The target was dynein light chain roadblock-type 2-like, from Lytechinus.

Target sequence: MAKAGFPFKKCLDADALYDTFVVYRIATKFNKARETDNLNMSEAEETMKRITAHKGVVGTIVMDNDSIPLKTTLDNSTTVQYCQQYKPVIGLARSCVRDIDPVDNLAFLRVRTKRNEVMVAPGKECSLLVIQNPSES

Starting binder: MRKEIEVEDKTPLQLLNDLLRAIKNGDGDDSDNLEVTFIAKKSKRIYYIVPPDDDDDVVFYVFRN

Computed backbone of the complex, before any changes:
Amino acid sequence: MAKAGFPFKKCLDADALYDTFVVYRIATKFNKARETDNLNMSEAEETMKRITAHKGVVGTIVMDNDSIPLKTTLDNSTTVQYCQQYKPVIGLARSCVRDIDPVDNLAFLRVRTKRNEVMVAPGKECSLLVIQNPSES
Amino acid sequence: MRKEIEVEDKTPLQLLNDLLRAIKNGDGDDSDNLEVTFIAKKSKRIYYIVPPDDDDDVVFYVFRN
Repeated sequence: MAKAGFPFKKCLDADALYDTFVVYRIATKFNKARETDNLNMSEAEETMKRITAHKGVVGTIVMDNDSIPLKTTLDNSTTVQYCQQYKPVIGLARSCVRDIDPVDNLAFLRVRTKRNEVMVAPGKECSLLVIQNPSES
Repeated sequence: MRKEIEVEDKTPLQLLNDLLRAIKNGDGDDSDNLEVTFIAKKSKRIYYIVPPDDDDDVVFYVFRN
């Protein structure tokens, strides 16, 4: 029942945390580009290309606030599956952040399993999803 | 007390964990290897959620930027 050993050290790999912050910073730039200049879609697309080219990234999805895909690098059925699967997860993550601190909000969500990692950067008008495989040679 | 840096509210965390398990189709193995990380916008805090078992402790890992 008591807290076991060093769960934050065991569960937080330094390399995984670094990759999370790289994707977080790029996704924040993407969200800013869409908010600041509606006509500056080339900057947002260039940022998405940088994320998609990042090591291990399998795909990227931009979806609106209703989880409808706007742009994707994956086929349509896979894109819809990710959007629908993560719609409730994102909502719960927002609730968790606000339950902990009502004046705060969710900036980034990462879900890592044995097989892959899904990262979500919620923005004002859309959300960016990044699907990444574990590192490989 | 430790609760100030650890969230022991199991309801939101239990629901999030249940949804993550269902999404990944993880019945056993995935629950042991599940890692969920939140980054809060204003505070810049990194919230790390310990995989559920009979443990009701949640360990915050706060990363300053």

All structures and binding outcomes here were predicted by computation, and none was measured in an experiment.

The first mutant carried Ile46→Val in the binder's third strand, where isoleucine lay against target Phe21. Relative to the starting design, the initial reference, the change seemed to leave predicted complex formation unaffected. The pose shifted, but valine still reached Phe21, so the extra carbon was probably dispensable. The reference stayed.

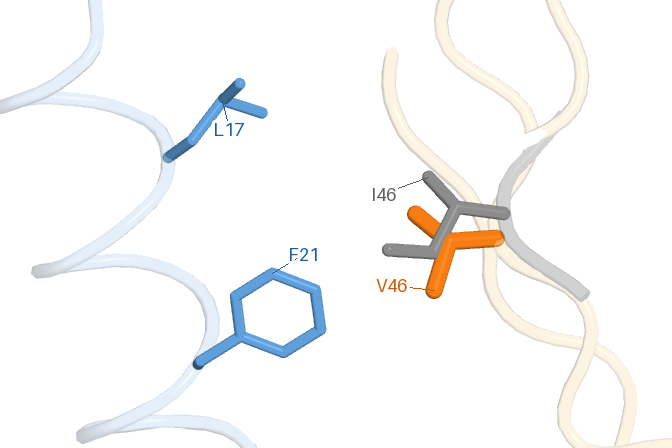
Ile46→Val near target Leu17 and Phe21, with the old side chain in gray, the new one in orange and target residues in blue. Throughout, dashed lines are the polar contacts of just the one model drawn; the text counts only contacts that most of the models share.

Tyr48→Trp enlarged a ring on the same strand that rested on target Leu12. Predicted binding held steady, and the change was not kept. Tryptophan met the same leucine in a shifted pose, apparently gaining little from its larger surface.

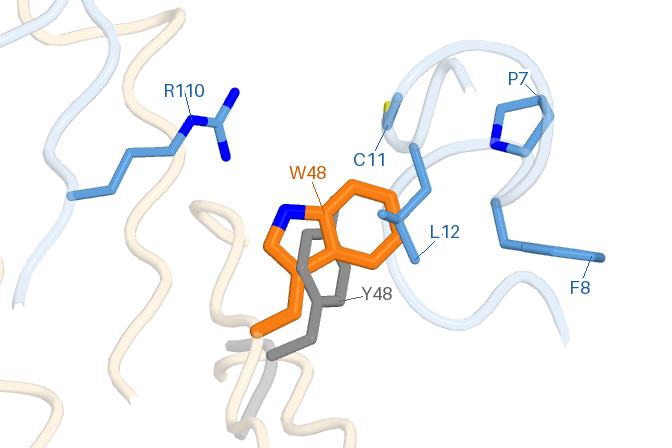
Tyr48→Trp among target Pro7, Phe8, Cys11, Leu12 and Arg110.

Gly26→Ile added a side chain in the binder's helix, where glycine had no steady contact with the target. The modelled complex was likely tighter, and this mutant became the reference. The binder shifted, Ile26 settled against target Gln85 and Tyr86, and binder Asp27 reached target Thr113. The branched hydrocarbon probably covered helical surface that glycine had left unused.

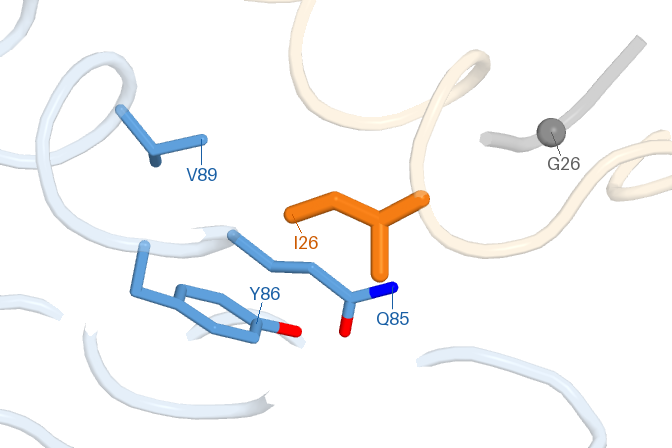
Gly26→Ile beside target Gln85, Tyr86 and Val89, with the old binder superimposed on the new pose.

Ile39→Val and Ile46→Trp came together. Ile39, in the second strand, touched target Tyr24 and Phe108 and shared backbone hydrogen bonds with target Ala107 and Phe108; Ile46 touched target Phe21. With both introduced, the predicted interaction persisted much as before. Val39 retained all these partners, while Trp46 spread over Phe21 and Tyr24. Both positions seemed to accept other hydrophobic side chains, but neither change was kept.

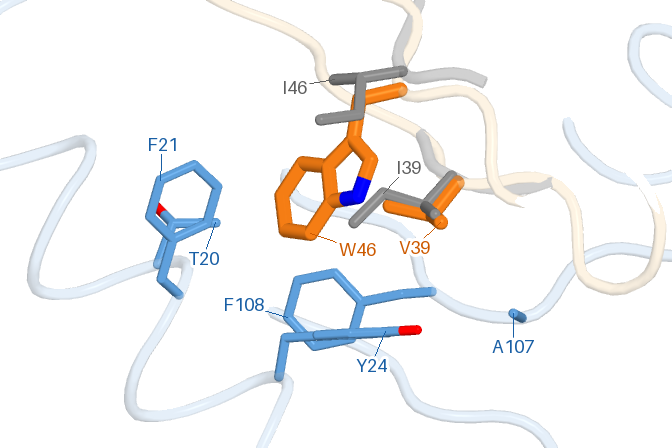
Ile39→Val and Ile46→Trp near target Phe21, Tyr24, Ala107 and Phe108.

Ile23→Trp replaced a helix residue seated against target Val89 and Val111. The predicted interaction was weakened, so isoleucine stayed. Tryptophan touched target Tyr86, Val111 and Thr113 but left Val89, and binder Leu15 and Asp27 lost contacts. The indole was probably too bulky to let the helix lie as it had.

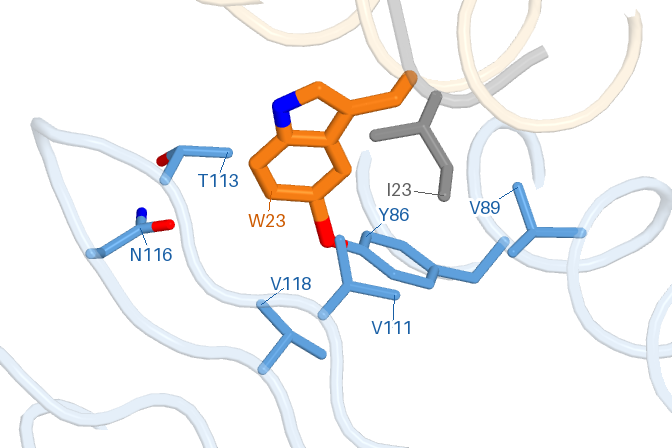
Ile23→Trp among target Tyr86, Val89, Val111 and Thr113.

Asn65→Gln lengthened the binder's C-terminal residue, which had no consistent partner on the target. The change appeared neutral for predicted complex formation and was set aside. Glutamine only grazed target Phe21, suggesting that this end contributed little with either amide.

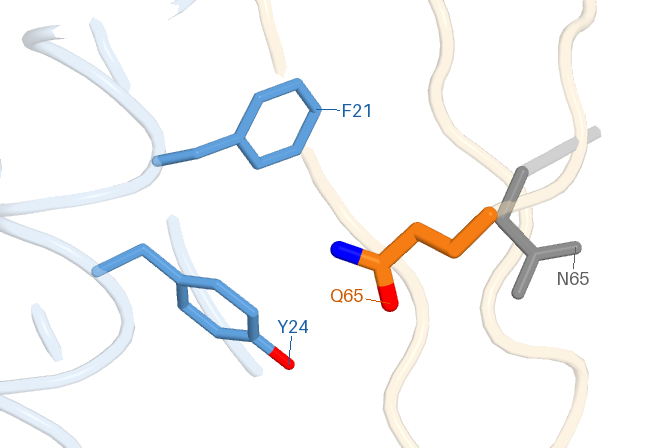
Asn65→Gln near target Phe21 and Tyr24.

Ile39→Thr and Ala40→Asp altered neighbours in the second strand. Ile39 lay on target Tyr24 and Phe108, while Ala40 lightly brushed target Val97, Asp104, Asn105 and Ala107. Predicted binding worsened greatly, and both changes were discarded. The mutant could not be placed reliably on the target, so its contacts were unknown. Burying a carboxylate near Val97 and Asp104 could have been costly, as could a hydroxyl among the aromatic rings, but these effects were not separated.

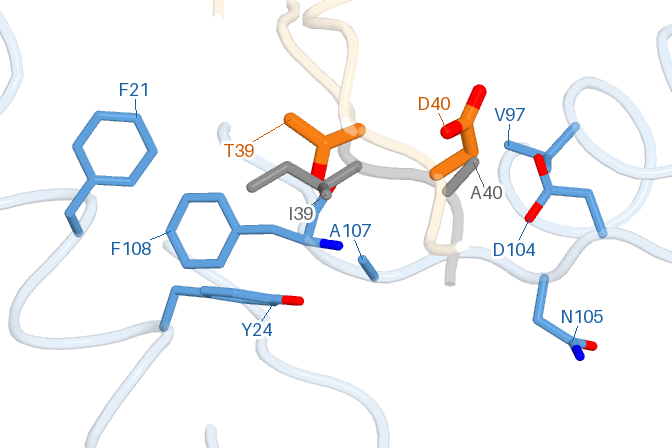
Ile39→Thr and Ala40→Asp near target Tyr24, Val97, Asp104, Ala107 and Phe108.

Glu35→Ser was paired with Tyr48→Val. Glu35, in the second strand, formed a salt bridge with target Arg110 and paired its backbone with target Arg112. Tyr48 touched target Cys11 and Leu12 and hydrogen-bonded to the Cys11 backbone. The modelled complex was likely no different in strength, and the reference stood. Ser35 retained the backbone pairing and Val48 still met Leu12, so the lost salt bridge and tyrosine hydrogen bond seemed expendable.

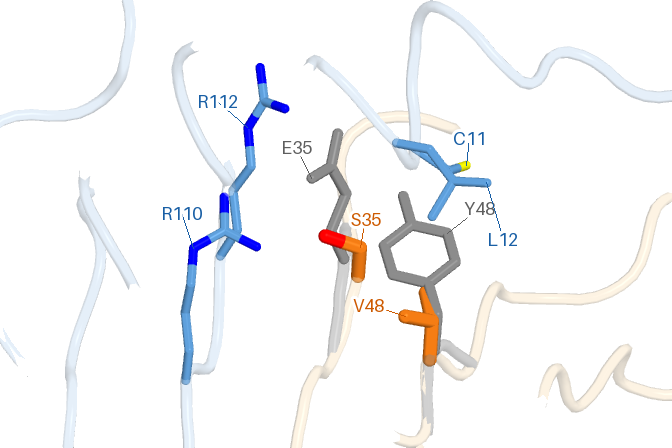
Glu35→Ser and Tyr48→Val near target Cys11, Leu12, Arg110 and Arg112.

Glu35→Ser was then combined with Phe38→Ile, further along the same strand. Glu35 had engaged target Arg110 and Arg112, and the Phe38 ring lay among target Cys96, Val97, Leu106 and Leu109. The predicted interaction strengthened, and both changes entered the reference. Ser35 again retained only the backbone pairing, while Ile38 traded the ring's partners for target Ala93. A smaller, β-branched residue may have suited the strand and this hydrophobic site better. The previous mutant hinted that position 38 mattered more, though neither change was tested alone.

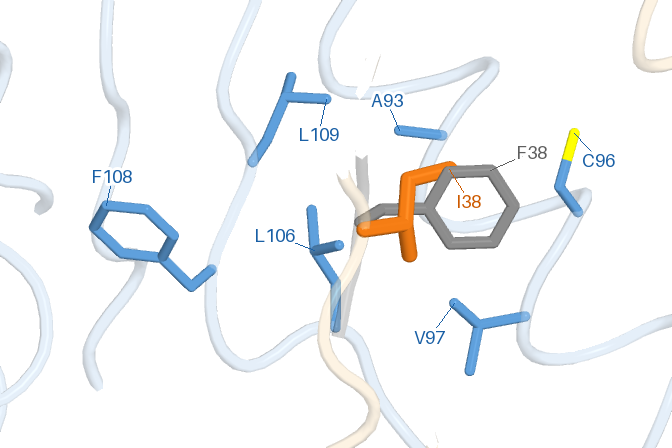
Phe38→Ile among target Ala93, Cys96, Val97, Leu106 and Leu109.

Leu19→Tyr changed a helix residue that rested on target Val89 and Leu92. In this variant the modelled interaction was weakened, and leucine was retained. Tyrosine hydrogen-bonded to the backbone of target Gln85 and touched Pro88 and Val89, but gave up Leu92. The pose moved, and binder Leu15 and Asp18 lost contacts, suggesting that the long ring unseated the helix.

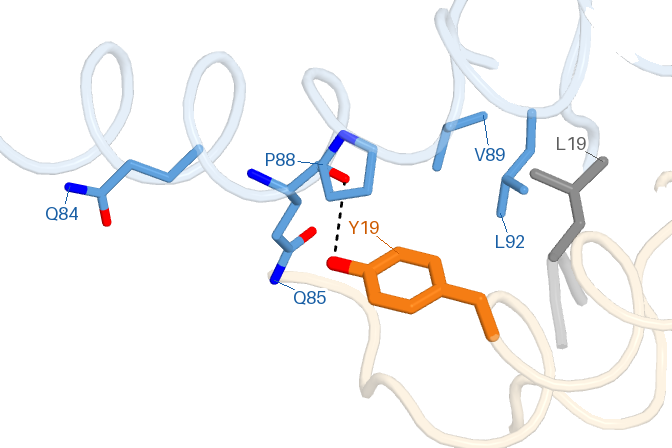
Leu19→Tyr near target Gln85, Pro88, Val89 and Leu92, with the old binder superimposed on the new pose.

Ile26→Tyr came with Ser31→Gln. Ile26 covered target Gln85 and Tyr86, whereas Ser31 sat in a loop with no lasting target contact. Relative to the reference, the pair seemed to disfavor predicted complex formation, and it was dropped. In a shifted pose, Tyr26 touched Gln85 but not Tyr86, and Gln31 found no partner. A poorer fit of the flat ring was plausible, although an effect on the loop could not be excluded.

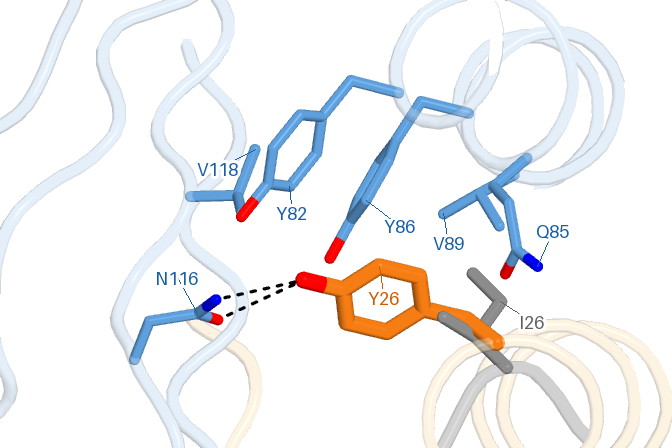
Ile26→Tyr near target Tyr82, Gln85, Tyr86 and Val89.

Asn33→His and Ile46→Met were made together. Asn33, in a loop, only skimmed target Arg112 and Thr113, and Ile46 touched target Phe21. Predicted binding held, leaving the reference as it was. His33 leaned on target Lys114, and Met46 reached target Leu17 as well as Phe21. These additions were perhaps too peripheral to matter.

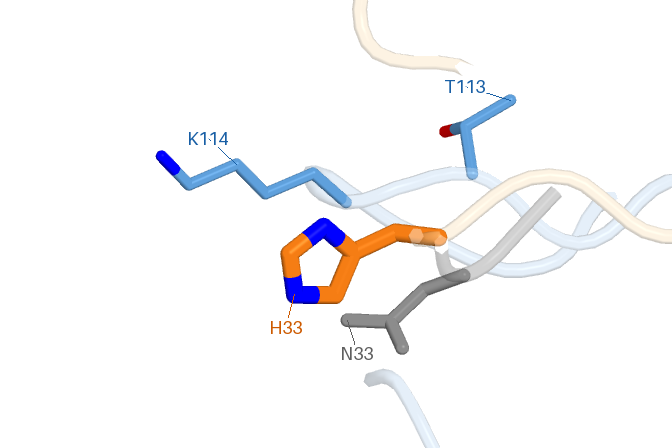
Asn33→His beside target Thr113 and Lys114.

Thr11→Val swapped a hydroxyl for a methyl in the loop before the helix, where threonine made slight contact with target Asp99. The modelled complex was likely tighter, and Val11 was carried forward. Valine touched target Ala2, binder Pro12 gained target Cys96 and Ile100, and binder Lys10 hydrogen-bonded to the Asp99 backbone. The benefit may have come from the whole loop settling against the target helix.

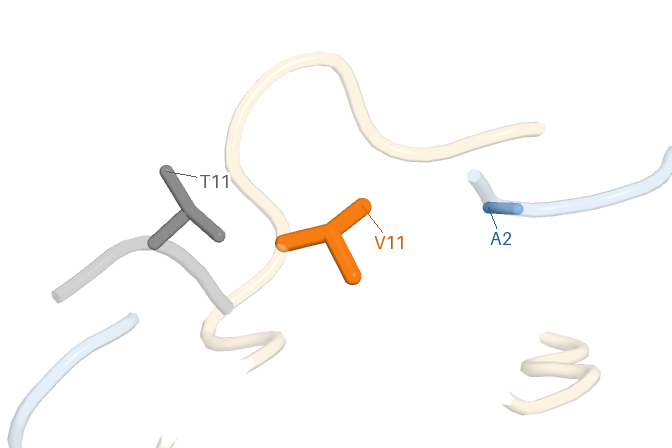
Thr11→Val near target Ala2, with the old binder superimposed on the new pose.

Leu34→Val was joined by Phe63→Gln. Leu34, just before the second strand, brushed target Arg112 and Thr113; Phe63, in the fourth strand, had no steady target contact. Once these were introduced, the predicted interaction strengthened, and both passed into the reference. The Val34 backbone hydrogen-bonded to target Lys10, while Gln63 stayed clear of the target. Binder Val11 took over from Pro12 against target Cys96 and Ile100, binder Glu8 also reached Ile100, and the binder's Lys10 lost its bond to target Asp99. The gain may have been indirect and could not be assigned to either change.

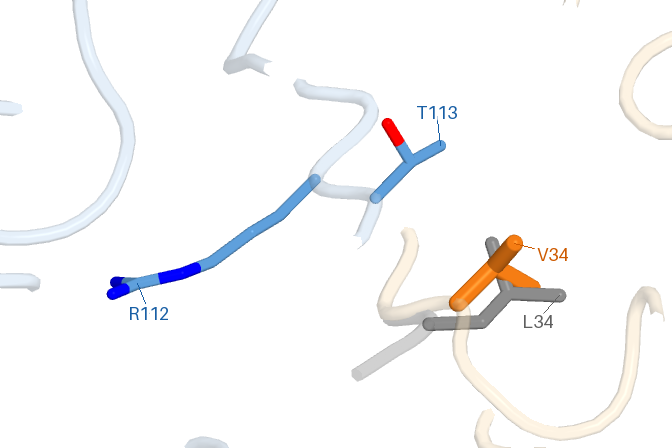
Leu34→Val near target Arg112 and Thr113.

Leu16→Tyr enlarged a helix residue that had only glancing contact with target Cys96. The predicted interaction was sharply weakened, and the change was discarded. Tyrosine pressed on Cys96 and hydrogen-bonded to its backbone, but binder Val11 lost Cys96 and binder Glu8 lost target Ile100. The ring may have crowded the neighbouring loop, though these contacts hardly explained so large a loss.

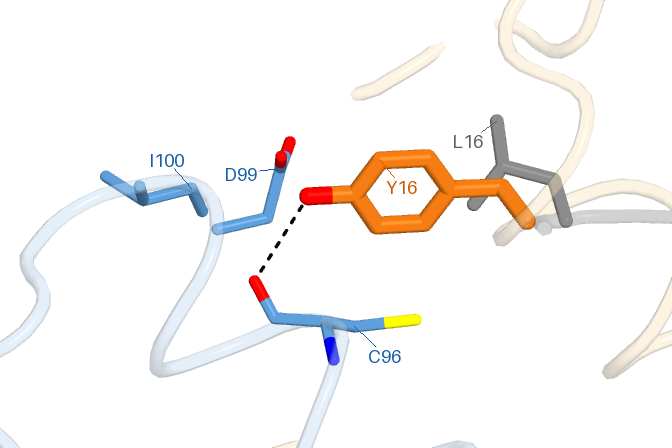
Leu16→Tyr near target Cys96, Asp99 and Ile100.

Thr37→Asp changed a second-strand residue that lay against target Arg110 and hydrogen-bonded to it through both backbone and side chain. The change seemed to disfavor predicted complex formation, so threonine stayed. Aspartate preserved the pairing and formed a salt bridge with Arg110, yet binder Ile5 and Tyr48 lost target Phe6, and binder Val50 lost target Pro7. Aspartate suits β-strands less well than threonine, which may have outweighed the charge attraction.

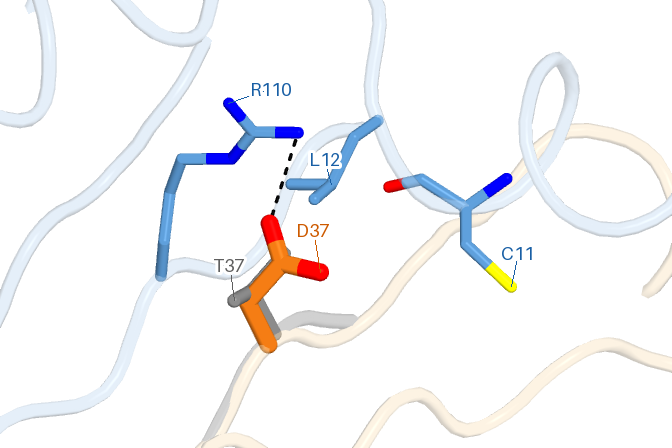
Thr37→Asp beside target Cys11, Leu12 and Arg110.

Thr37→Asp was next paired with Ile39→Thr, altering both the partner of target Arg110 and the residue lying on target Tyr24 and Phe108. Predicted binding worsened, and neither change was kept. The salt bridge formed again, and the same Phe6 and Pro7 contacts vanished. Thr39 maintained its backbone bonds and touched Phe108 but lost Tyr24. Since Asp37 alone had been unfavorable, the share of Thr39 was unclear.

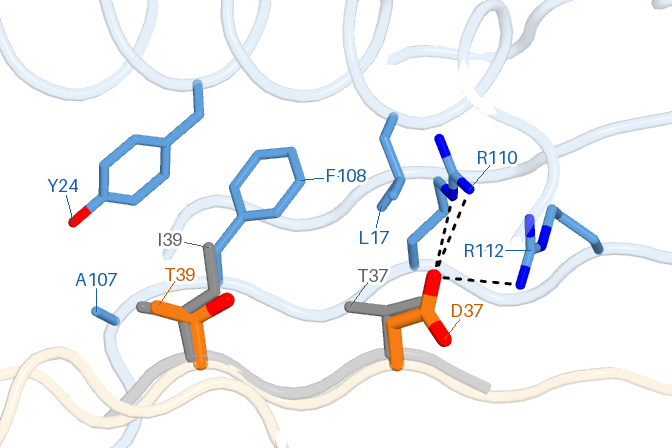
Ile39→Thr and Thr37→Asp near target Tyr24, Ala107, Phe108 and Arg110.

Ala22→Arg placed a long, charged side chain in the helix, where alanine just reached target Val89 and Leu92. The modelled complex was likely looser, and alanine remained. Arginine lay along target Pro88 and Leu92 without forming a salt bridge, and binder Pro12 replaced Val11 against target Cys96 and Ile100. This nonpolar patch probably offered too little room and nothing to offset the charge.

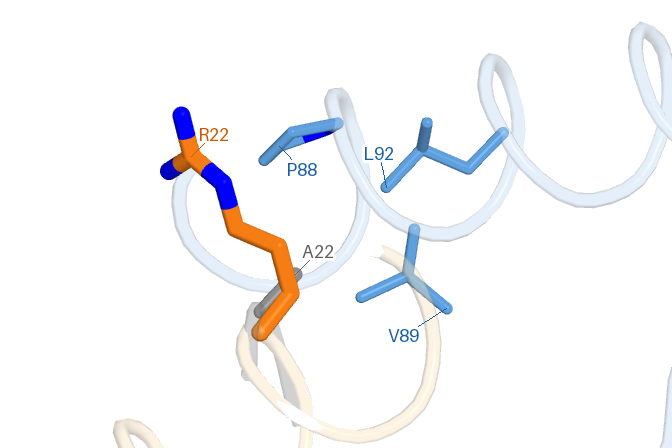
Ala22→Arg beside target Pro88, Val89 and Leu92.

Ile39→Thr was combined with Lys44→Gly. Ile39 contacted target Tyr24 and Phe108, while Lys44, in the third strand, had no regular target partner. The predicted interaction weakened, and the reference was unchanged. Thr39 again held its backbone pairing but lost Tyr24, and Gly44 made no steady contact. Binder Lys41 no longer rested on target Asn105, and binder Ile5 and Tyr48 left target Phe6. Every Thr39 mutant had fared worse, whereas the similarly shaped Val39 had been tolerated, suggesting a preference for a nonpolar side chain. Threonine was never tested alone, however, and glycine may have loosened the strand.

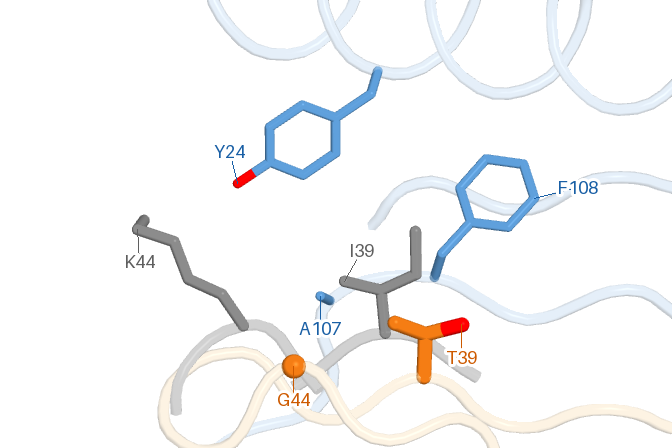
Ile39→Thr and Lys44→Gly, shown with target Tyr24, Ala107 and Phe108.

The best design carried Thr11→Val, Gly26→Ile, Leu34→Val, Glu35→Ser, Phe38→Ile and Phe63→Gln. It was predicted to bind far better than the starting design, with a confidently modelled interface.

Final binder: MRKEIEVEDKVPLQLLNDLLRAIKNIDGDDSDNVSVTIIAKKSKRIYYIVPPDDDDDVVFYVQRN

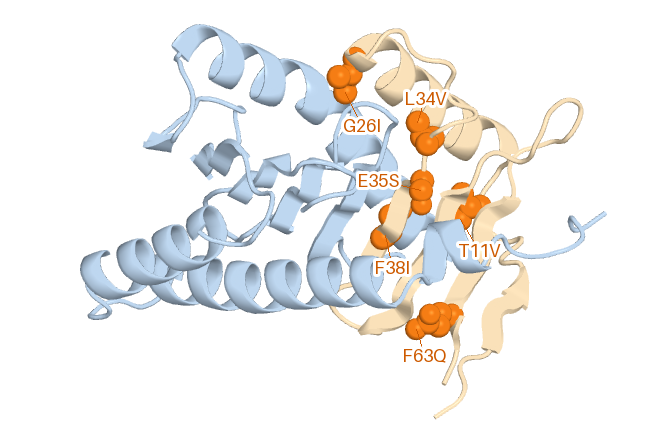
The whole final complex, with the target in pale blue, the binder in pale orange and side chains that differ from the start as orange spheres.

The predictions favored a binder whose second strand paired with target Ala107 to Arg112, followed by a loop, binder Lys41 to Ser43, hydrogen-bonded to target Asp104 and Asn105. Along that strand, the preferred side chains were compact: threonine at 37 against target Arg110, isoleucine at 38 against target Ala93, isoleucine or valine at 39 against target Tyr24 and Phe108, and alanine at 40 against target Val97. Salt bridges to Arg110 brought no evident benefit.

Against the target helix from Gln85 to Ile100, the predictions favored aliphatic residues: the binder's Val11 on Cys96 and Ile100, Leu19 on Val89 and Leu92, Ile23 on Val89 and nearby Val111, and Ile26 on Gln85 and Tyr86. Binder positions 46 and 48 accepted hydrophobic residues of varied size. The predictions argued against large rings at binder positions 16, 19, 23 and probably 26, arginine at 22 and aspartate at 37, and, less certainly, against polar or charged residues at 39 and 40.